Scientist: The site on this target, a LuxR family transcriptional regulator from Spongiactinospora, poses a mixed chemical problem. An exposed strand offers backbone for pairing, aromatic and greasy side chains lie beside it, and a crowd of arginines sits close to a few acids. How does a 68-residue minibinder satisfy all of that at once? These are the two chains.
Target sequence: MDPFMPPYQPRTPSEIIATANRLVAAVTALGLRGVALNEDHGRALVSVCHGLVAVVDKDGIWWHSPRRLRPGIPLYVHRCTVQRAAEDLVSDHALLNPGPRTPVEVRHAAAPL
Starting binder: LKPVRMSLKELKRLMKKLGGESILKAFLRKPPNSVVEAELEVPNDYIVEIINDGSGYYDVLIYRRRRQ

Folding the sequences together gives this model.
Amino acid sequence: MDPFMPPYQPRTPSEIIATANRLVAAVTALGLRGVALNEDHGRALVSVCHGLVAVVDKDGIWWHSPRRLRPGIPLYVHRCTVQRAAEDLVSDHALLNPGPRTPVEVRHAAAPL
Amino acid sequence: LKPVRMSLKELKRLMKKLGGESILKAFLRKPPNSVVEAELEVPNDYIVEIINDGSGYYDVLIYRRRRQ
Repeated sequence: MDPFMPPYQPRTPSEIIATANRLVAAVTALGLRGVALNEDHGRALVSVCHGLVAVVDKDGIWWHSPRRLRPGIPLYVHRCTVQRAAEDLVSDHALLNPGPRTPVEVRHAAAPL
Repeated sequence: LKPVRMSLKELKRLMKKLGGESILKAFLRKPPNSVVEAELEVPNDYIVEIINDGSGYYDVLIYRRRRQ
């Protein structure tokens, strides 16, 4: 084993599940609700909302972002840590669920149905 | 800032130096006409953007993420 390998190491299956559970906890702590975790063929899928699913695998945390860096070209986001992924997933969640400043409070309070 | 256009061989060499080989490997499994935004691991907190337009060449932009 080369002692100068980068400190980042691929995750084991048990580490993948642990990472995914921490990601669910982190996005929930940041205010998201209904976040689900499913296992899929050696990776973990964290469903943040409709259309926003983070994949946790041996190489990190990945998702298809709603942001557009180029028109018509898909943007794939990769993050190495739960904290960074959670922050950026919450940001992407807000793009997919635009609304009042207090989403829970405003969804039925002021506007006619 | 302007992206640097490079071959796959040049991109693999760059990502090896930056510790991002696994990121590149995962990105290359994505369809062409796609872009990845990846944060390189601490200590540098750098973002690499890689555009694969299917030509065999890649447009690469690297910059430091500001936390604001």

Colleague: Everything we say about structure or binding is computed; none of it is measured. In the starting model, the binder's second strand pairs with the target strand around Tyr76 and His78. Its second helix lies near the target's Trp62, and its acids face the target's arginines.

Scientist: Take Asp45Gln, in a binder loop. How would it fare against the working design?

Colleague: Likely on par, by prediction. Asp45 forms a salt bridge with the target's Arg84, while Gln45 makes no steady contact. Gln is polar but uncharged, so the bridge goes; my inference is that this loop-borne bridge adds little by itself.

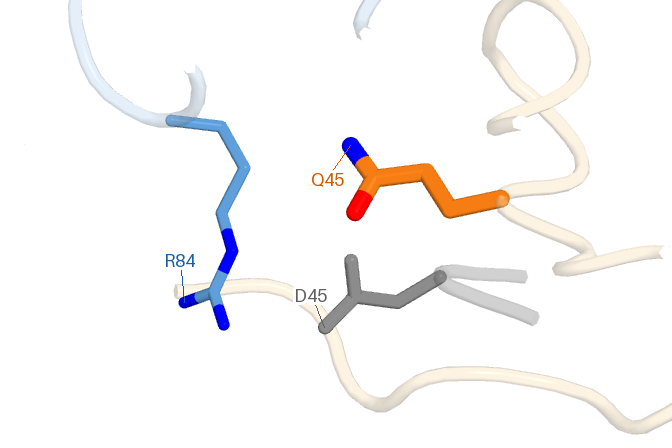
Close-up of Asp45Gln, with the old binder side chain in gray, the new one in orange and the target's Arg84 in blue. Only one of the repeated predictions is pictured each time, with dashes for its possible hydrogen bonds; the text counts only contacts that most of the models share.

Scientist: What binding outcome is expected for Ile23Val, on helix 2?

Colleague: No meaningful shift is predicted. Ile23 rests against the target's His78, and the shorter Val23 only grazes it. Both are greasy, so the trimmed contact is probably a minor loss. The working design keeps Ile23.

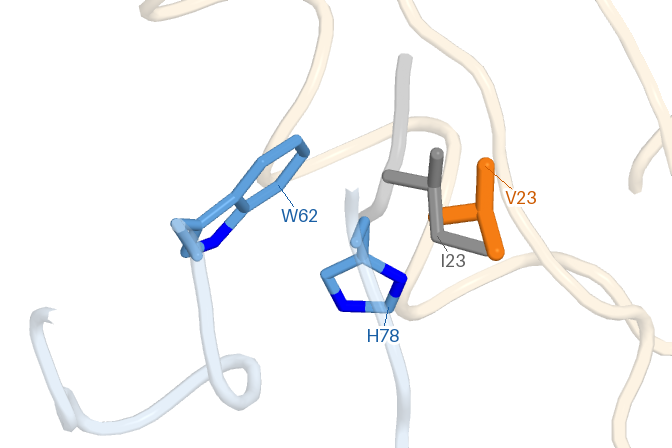
Close-up of Ile23Val near the target's Trp62 and His78.

Scientist: Does Lys30Pro, near the end of helix 2, make the binder stick better?

Colleague: No, predicted binding stays roughly where it was. Lys30 lies along the target's Tyr76, and Pro30 makes no steady contact. Ile23 and Ala26 also lose their touches on His78 and Trp62, yet Arg29 no longer sits near the like-charged Lys58 of the target. That relief may offset some of the loss.

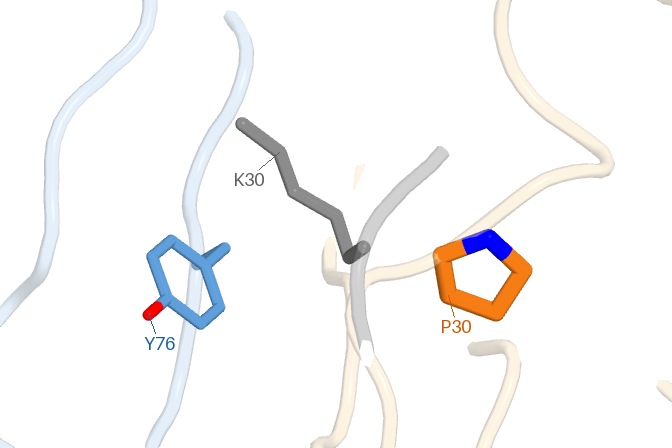
Close-up of Lys30Pro near the target's Tyr76.

Scientist: This round pairs Ala26Ile on helix 2 with Glu37Trp on strand 2. Is the double variant predicted to bind less or more avidly than the working design?

Colleague: About equally avidly, by prediction. Glu37 bridges the target's Arg67 and Arg79; Trp37 gives that up and lies against Leu69 and Leu75, while its backbone pairing moves from Tyr76 and His78 to Pro74 and Tyr76. Ile26 touches Asp59 instead of Trp62. Greasy contact may be standing in for charge, though the two replacements can't be separated.

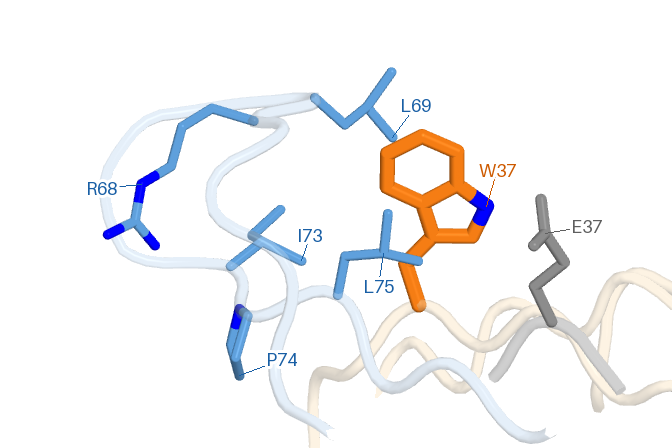
Close-up of Glu37Trp, with the old binder laid onto the new pose, near the target's Arg68, Leu69, Ile73, Pro74 and Leu75.

Scientist: Would I regret ordering Ser34Thr, Ala38Lys and Glu49Asp together, binding-wise?

Colleague: Probably; predicted binding gets far worse, and the model no longer places the binder reliably. Beforehand, Ser34 touches the target's Tyr76, Ala38 grazes His78 and Arg79, and Glu49 grazes Leu69. Lys38 puts a positive charge near Arg79, which is a plausible problem, but nothing here isolates it from the other two.

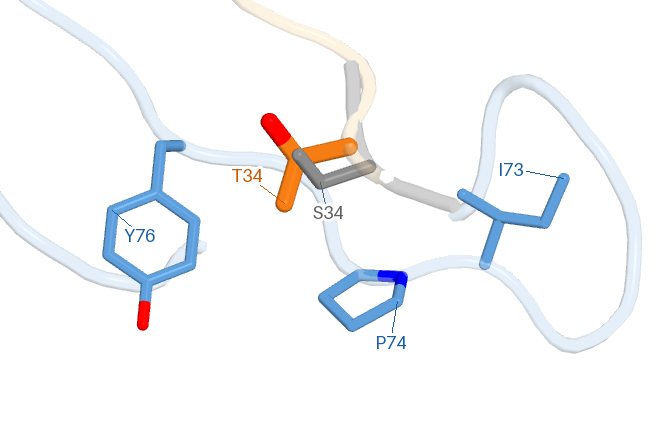
Close-up of Ser34Thr near the target's Ile73, Pro74 and Tyr76.

Scientist: Now Glu37Ile and Ala38Phe on strand 2, with Asp45Pro in the loop. How would that set fare?

Colleague: Likely worse than the working design. Ile37 keeps the backbone pairing and gains Leu69 and Leu75, but loses the bridges to Arg67 and Arg79. Phe38 lies against His78, and Pro45 drops the bridge to Arg84. Trp37 gave up the same Glu37 bridges without predicted harm, so their loss alone doesn't account for this, and the contacts don't say which replacement is to blame.

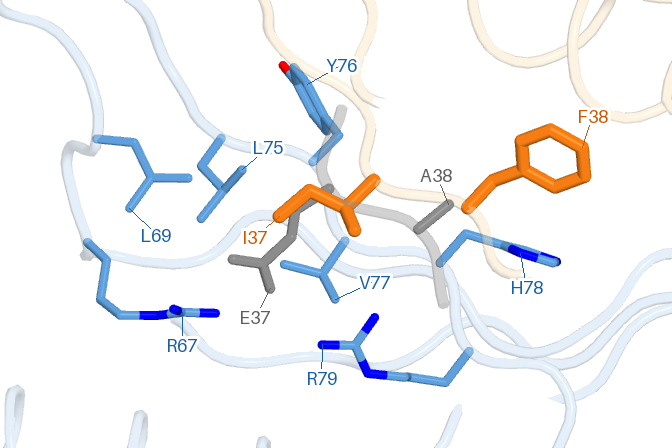
Close-up of Glu37Ile and Ala38Phe near the target's Arg67, Leu69, Leu75, Tyr76, Val77, His78 and Arg79.

Scientist: What's the predicted outcome of Ser22Gly on helix 2 with Val36Ala on strand 2?

Colleague: An improvement, so both carry forward. Ser22 touches the target's Asp59, while Gly22 merely grazes Tyr8. Val36 lies against Trp62, and Ala36 against Tyr76. The binder shifts: Ile23 moves from His78 to Tyr8, and Val35 reaches Ile73. Smaller side chains may allow that resettling, but the pair can't be split.

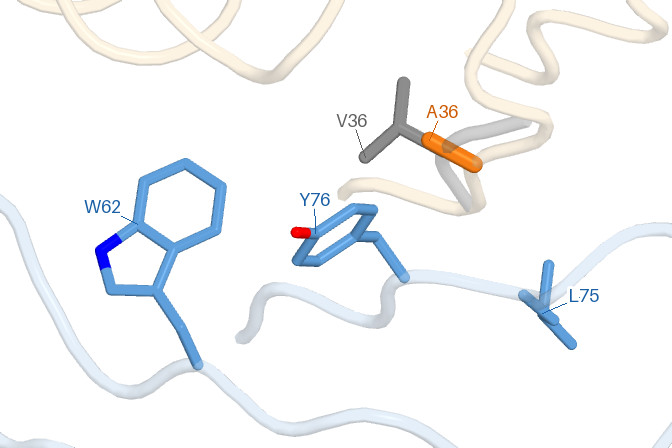
Close-up of Val36Ala near the target's Trp62, Leu75 and Tyr76.

Scientist: With those two in place, does combining Glu37Leu and Glu39Ser, both on strand 2, make the binder stick better?

Colleague: No, predicted binding gets worse. Leu37 touches Leu69, Arg70, Ile73 and Leu75 but loses the bridges to Arg67 and Arg79. Glu39 bridges Arg84; Ser39 only hydrogen-bonds to Arg79. Removing two negative charges from an arginine-rich surface is a likely cause, with the shares unresolved.

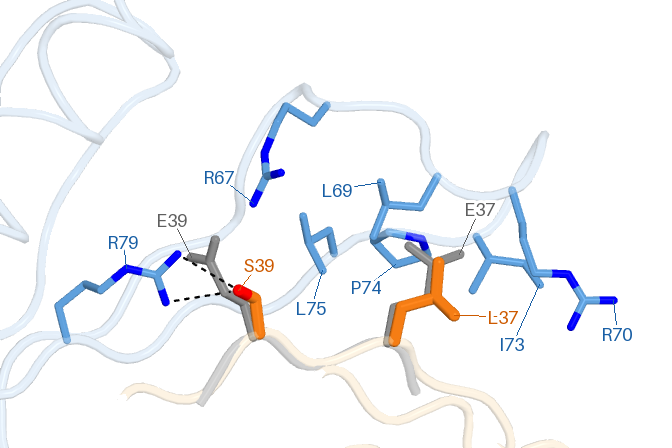
Close-up of Glu37Leu and Glu39Ser, with the old binder laid onto the new pose, near the target's Arg67, Leu69, Arg70, Ile73, Pro74, Leu75 and Arg79.

Scientist: And Val35Leu, in the loop leading into strand 2: less or more avid?

Colleague: Equally avid, by prediction. Val35 touches Leu69, Arg70 and Ile73 and pairs through its backbone with Tyr76; Leu35 just skims Ile73 and Pro74. Elsewhere, Ile23 regains His78, Ala26 regains Trp62, and Glu39 takes over the Arg67 bridge from Glu37. Those gains plausibly balance the losses.

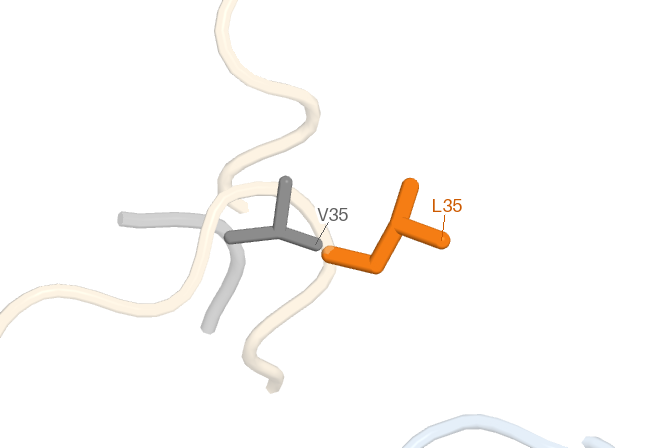
Close-up of Val35Leu, with the old binder laid onto the new pose and no target residue near enough to be drawn.

Scientist: Would I regret Pro43Trp at the end of strand 2 together with Asn44Phe beside it?

Colleague: Probably; binding is predicted to get worse. Pro43 sits against the target's Met5, Pro6 and Pro7, whereas Trp43 touches only Phe4. Asn44 grazes Met5, and Phe44 finds no steady partner. The bulk of two large rings may push the binder out of place, since Val35 loses Leu69 and Glu37 loses its Arg67 bridge.

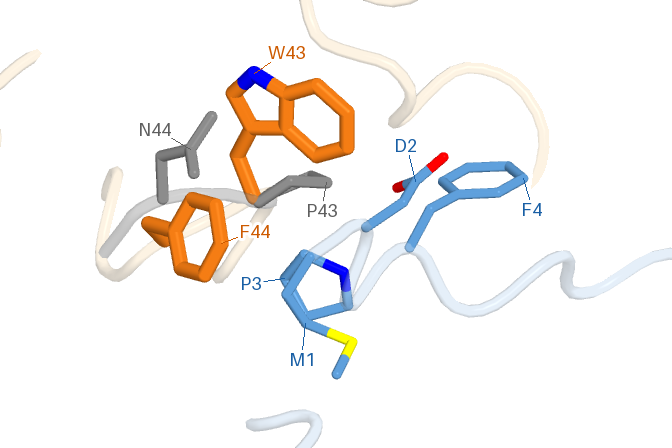
Close-up of Pro43Trp and Asn44Phe, with the old binder laid onto the new pose, near the target's Met1, Asp2, Pro3 and Phe4.

Scientist: How would Lys17His, on helix 1, fare?

Colleague: Likely on par with the working design. Neither Lys17 nor His17 has a steady target contact, so there is little at the interface to change.

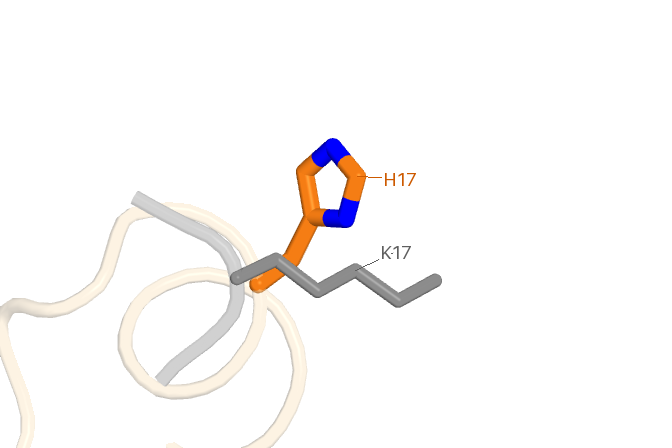
Close-up of Lys17His, with no target residue near enough to be drawn.

Scientist: What about a greasy residue there, Lys17Leu?

Colleague: No meaningful shift is predicted. Leu17 touches nothing steadily either. The Glu39 side chain gains a hydrogen bond to the backbone of the target's Thr81, but that doesn't move the prediction.

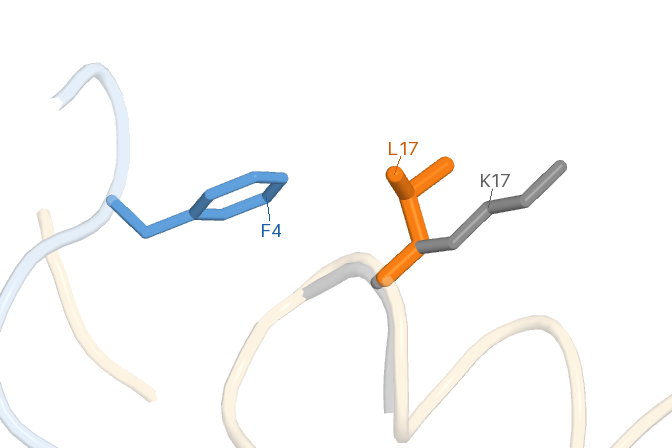
Close-up of Lys17Leu near the target's Phe4.

Scientist: Does Leu40Asp, on strand 2, help the binder stick?

Colleague: No, it is predicted to make binding far worse, with no dependable placement left. Leu40 only skims the target's His78 and Cys80, so lost contact hardly explains so large a drop. Putting a charge where a greasy side chain sat may disturb the binder itself.

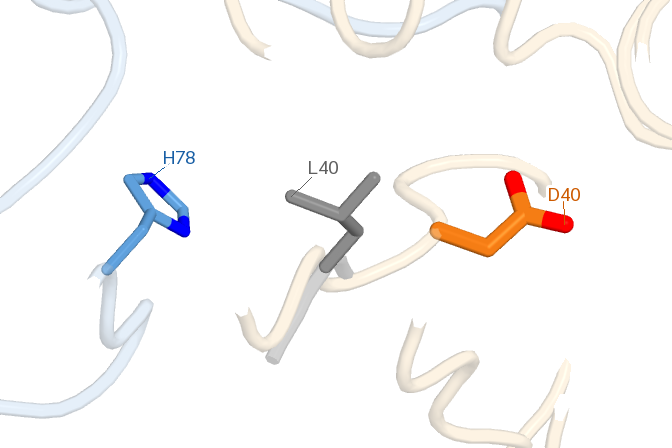
Close-up of Leu40Asp, with the variant laid onto the earlier design's pose, near the target's His78.

Scientist: Is Glu41Ile, one step along, predicted to bind less or more avidly?

Colleague: Less avidly. Glu41 and Ile41 both lie against Cys80, so the direct contact survives. What goes is a negative charge in an arginine-rich area, a likely reason. The binder also shifts, and Val35 loses Leu69 while Ala36 loses Tyr76.

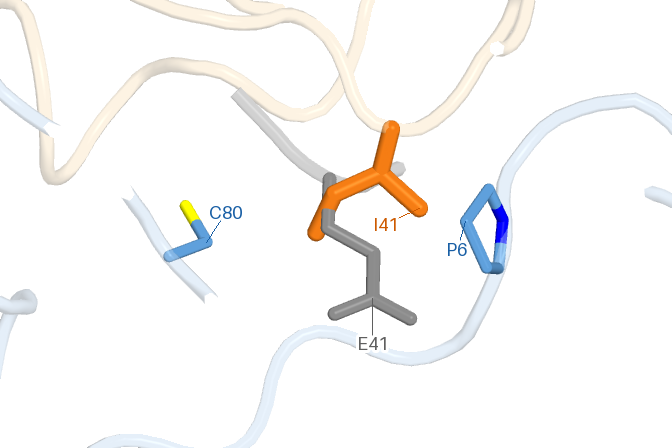
Close-up of Glu41Ile near the target's Pro6 and Cys80.

Scientist: Would I regret Pro31Phe, in the loop after helix 2?

Colleague: No, it is predicted to improve binding, and it joins the working design. Pro31 touches Tyr76; Phe31 touches both Tyr76 and Trp62. A larger aromatic surface beside two aromatic residues is the likely reason, and this replacement stands alone, so the gain is its own.

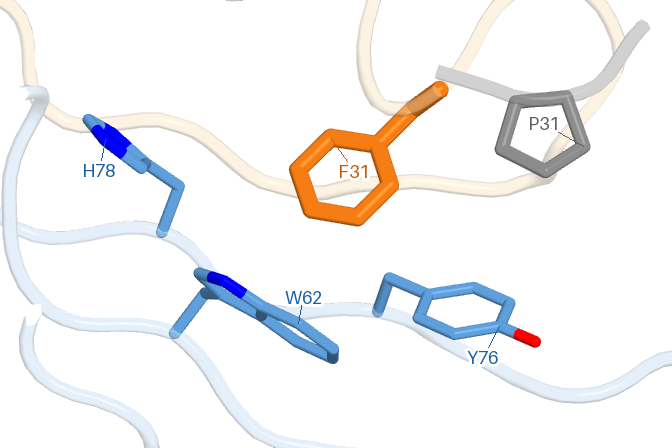
Close-up of Pro31Phe, with the old binder laid onto the new pose, near the target's Trp62, Tyr76 and His78.

Scientist: Now Val35Ile, Ala36Val and Val42Ile together. How would they fare?

Colleague: Likely worse than the working design. Ile35 keeps its greasy contacts, adding Leu75 and a backbone bond with Pro74. Val36 only skims Tyr76, which Ala36 touched firmly, and residue 42 has no steady contact either way. Lys30 loses Trp62, and Arg65 comes near the like-charged Arg79. With gains and losses mixed, the contacts don't settle the cause.

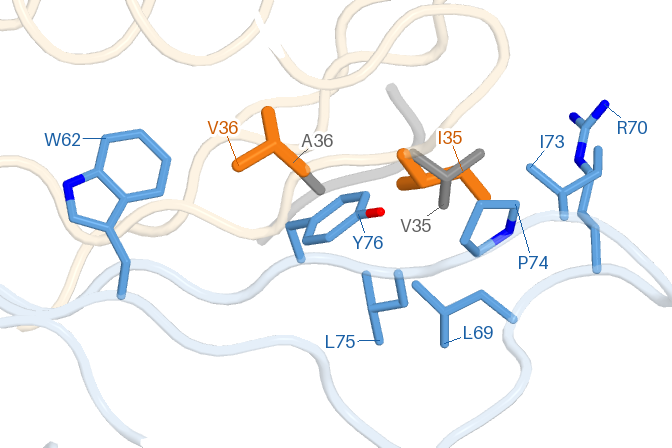
Close-up of Val35Ile and Ala36Val near the target's Trp62, Leu69, Arg70, Ile73, Pro74, Leu75 and Tyr76.

Scientist: What's predicted if Val35Ile and Ala36Val come with Glu37Ala instead, leaving Val42 alone?

Colleague: A large improvement, and all three carry forward. Ile35 touches Ile73, and Val36 lies against Tyr76. Ala37 gives up the bridges to Arg67 and Arg79 but keeps Leu75, and its backbone pairs with Pro74 and Tyr76. Ile23 regains His78, and Ala26 regains Trp62. Small Ala37 may let the strand settle into this pairing. Still, the previous set differs both in keeping Glu37 and in carrying Ile42, so the credit stays shared.

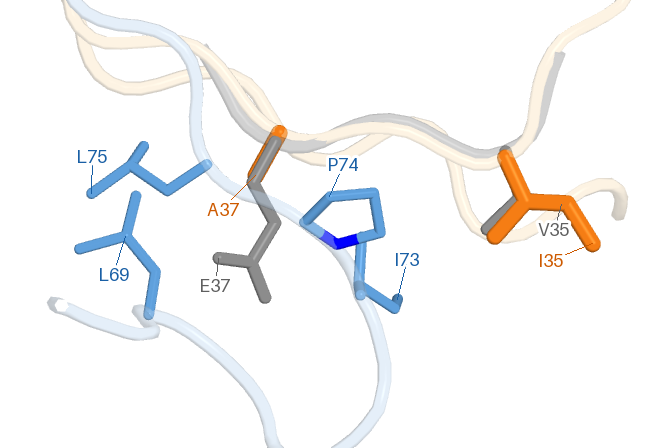
Close-up of Glu37Ala and Val35Ile, with the old binder laid onto the new pose, near the target's Leu69, Ile73, Pro74 and Leu75.

Scientist: So which design stands at the end?

Colleague: That last one, predicted to be far better than the start. It differs by Ser22Gly, Pro31Phe, Val35Ile and Glu37Ala, with position 36 back to Val.
Final binder: LKPVRMSLKELKRLMKKLGGEGILKAFLRKFPNSIVAAELEVPNDYIVEIINDGSGYYDVLIYRRRRQ

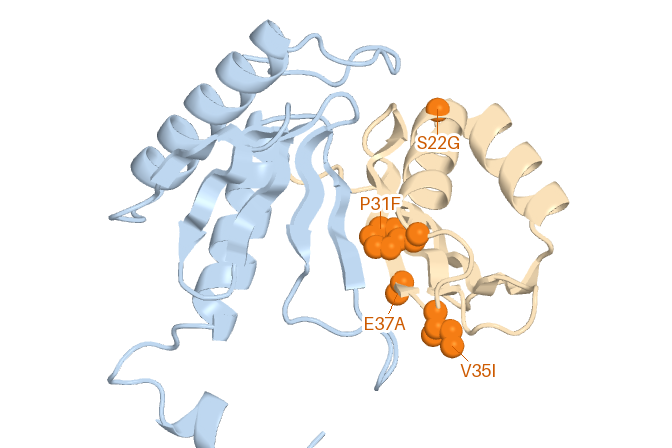
The whole final complex, with the target in pale blue, the binder in pale orange and the side chains that differ from the start as orange spheres.

Scientist: What does this target want from a binder, then?

Colleague: The predictions favor a strand, binder residues 35 to 41, that pairs with the target's backbone from Pro74 to His78. At 35, a mid-sized greasy residue serves; at 36, Val and Ala both appear in good designs. Position 37 tolerates losing its charge, and small Ala belongs to the best set, though Ile and Leu sit in sets that fare worse.

They also favor acids facing the arginines. Keep Glu41, and probably Glu39, which in the final model bridges Arg67 and Arg79. Asp45 looks dispensable on its own.

Beside Trp62 and Tyr76, an aromatic at 31 is the clearest single gain, with Ile23 and Ala26 adding greasy contact from the helix. Keep Leu40 greasy. Be wary of Lys at 38 and of bulky rings at 43 and 44, though those warnings come from combined replacements. Position 17 offers little leverage.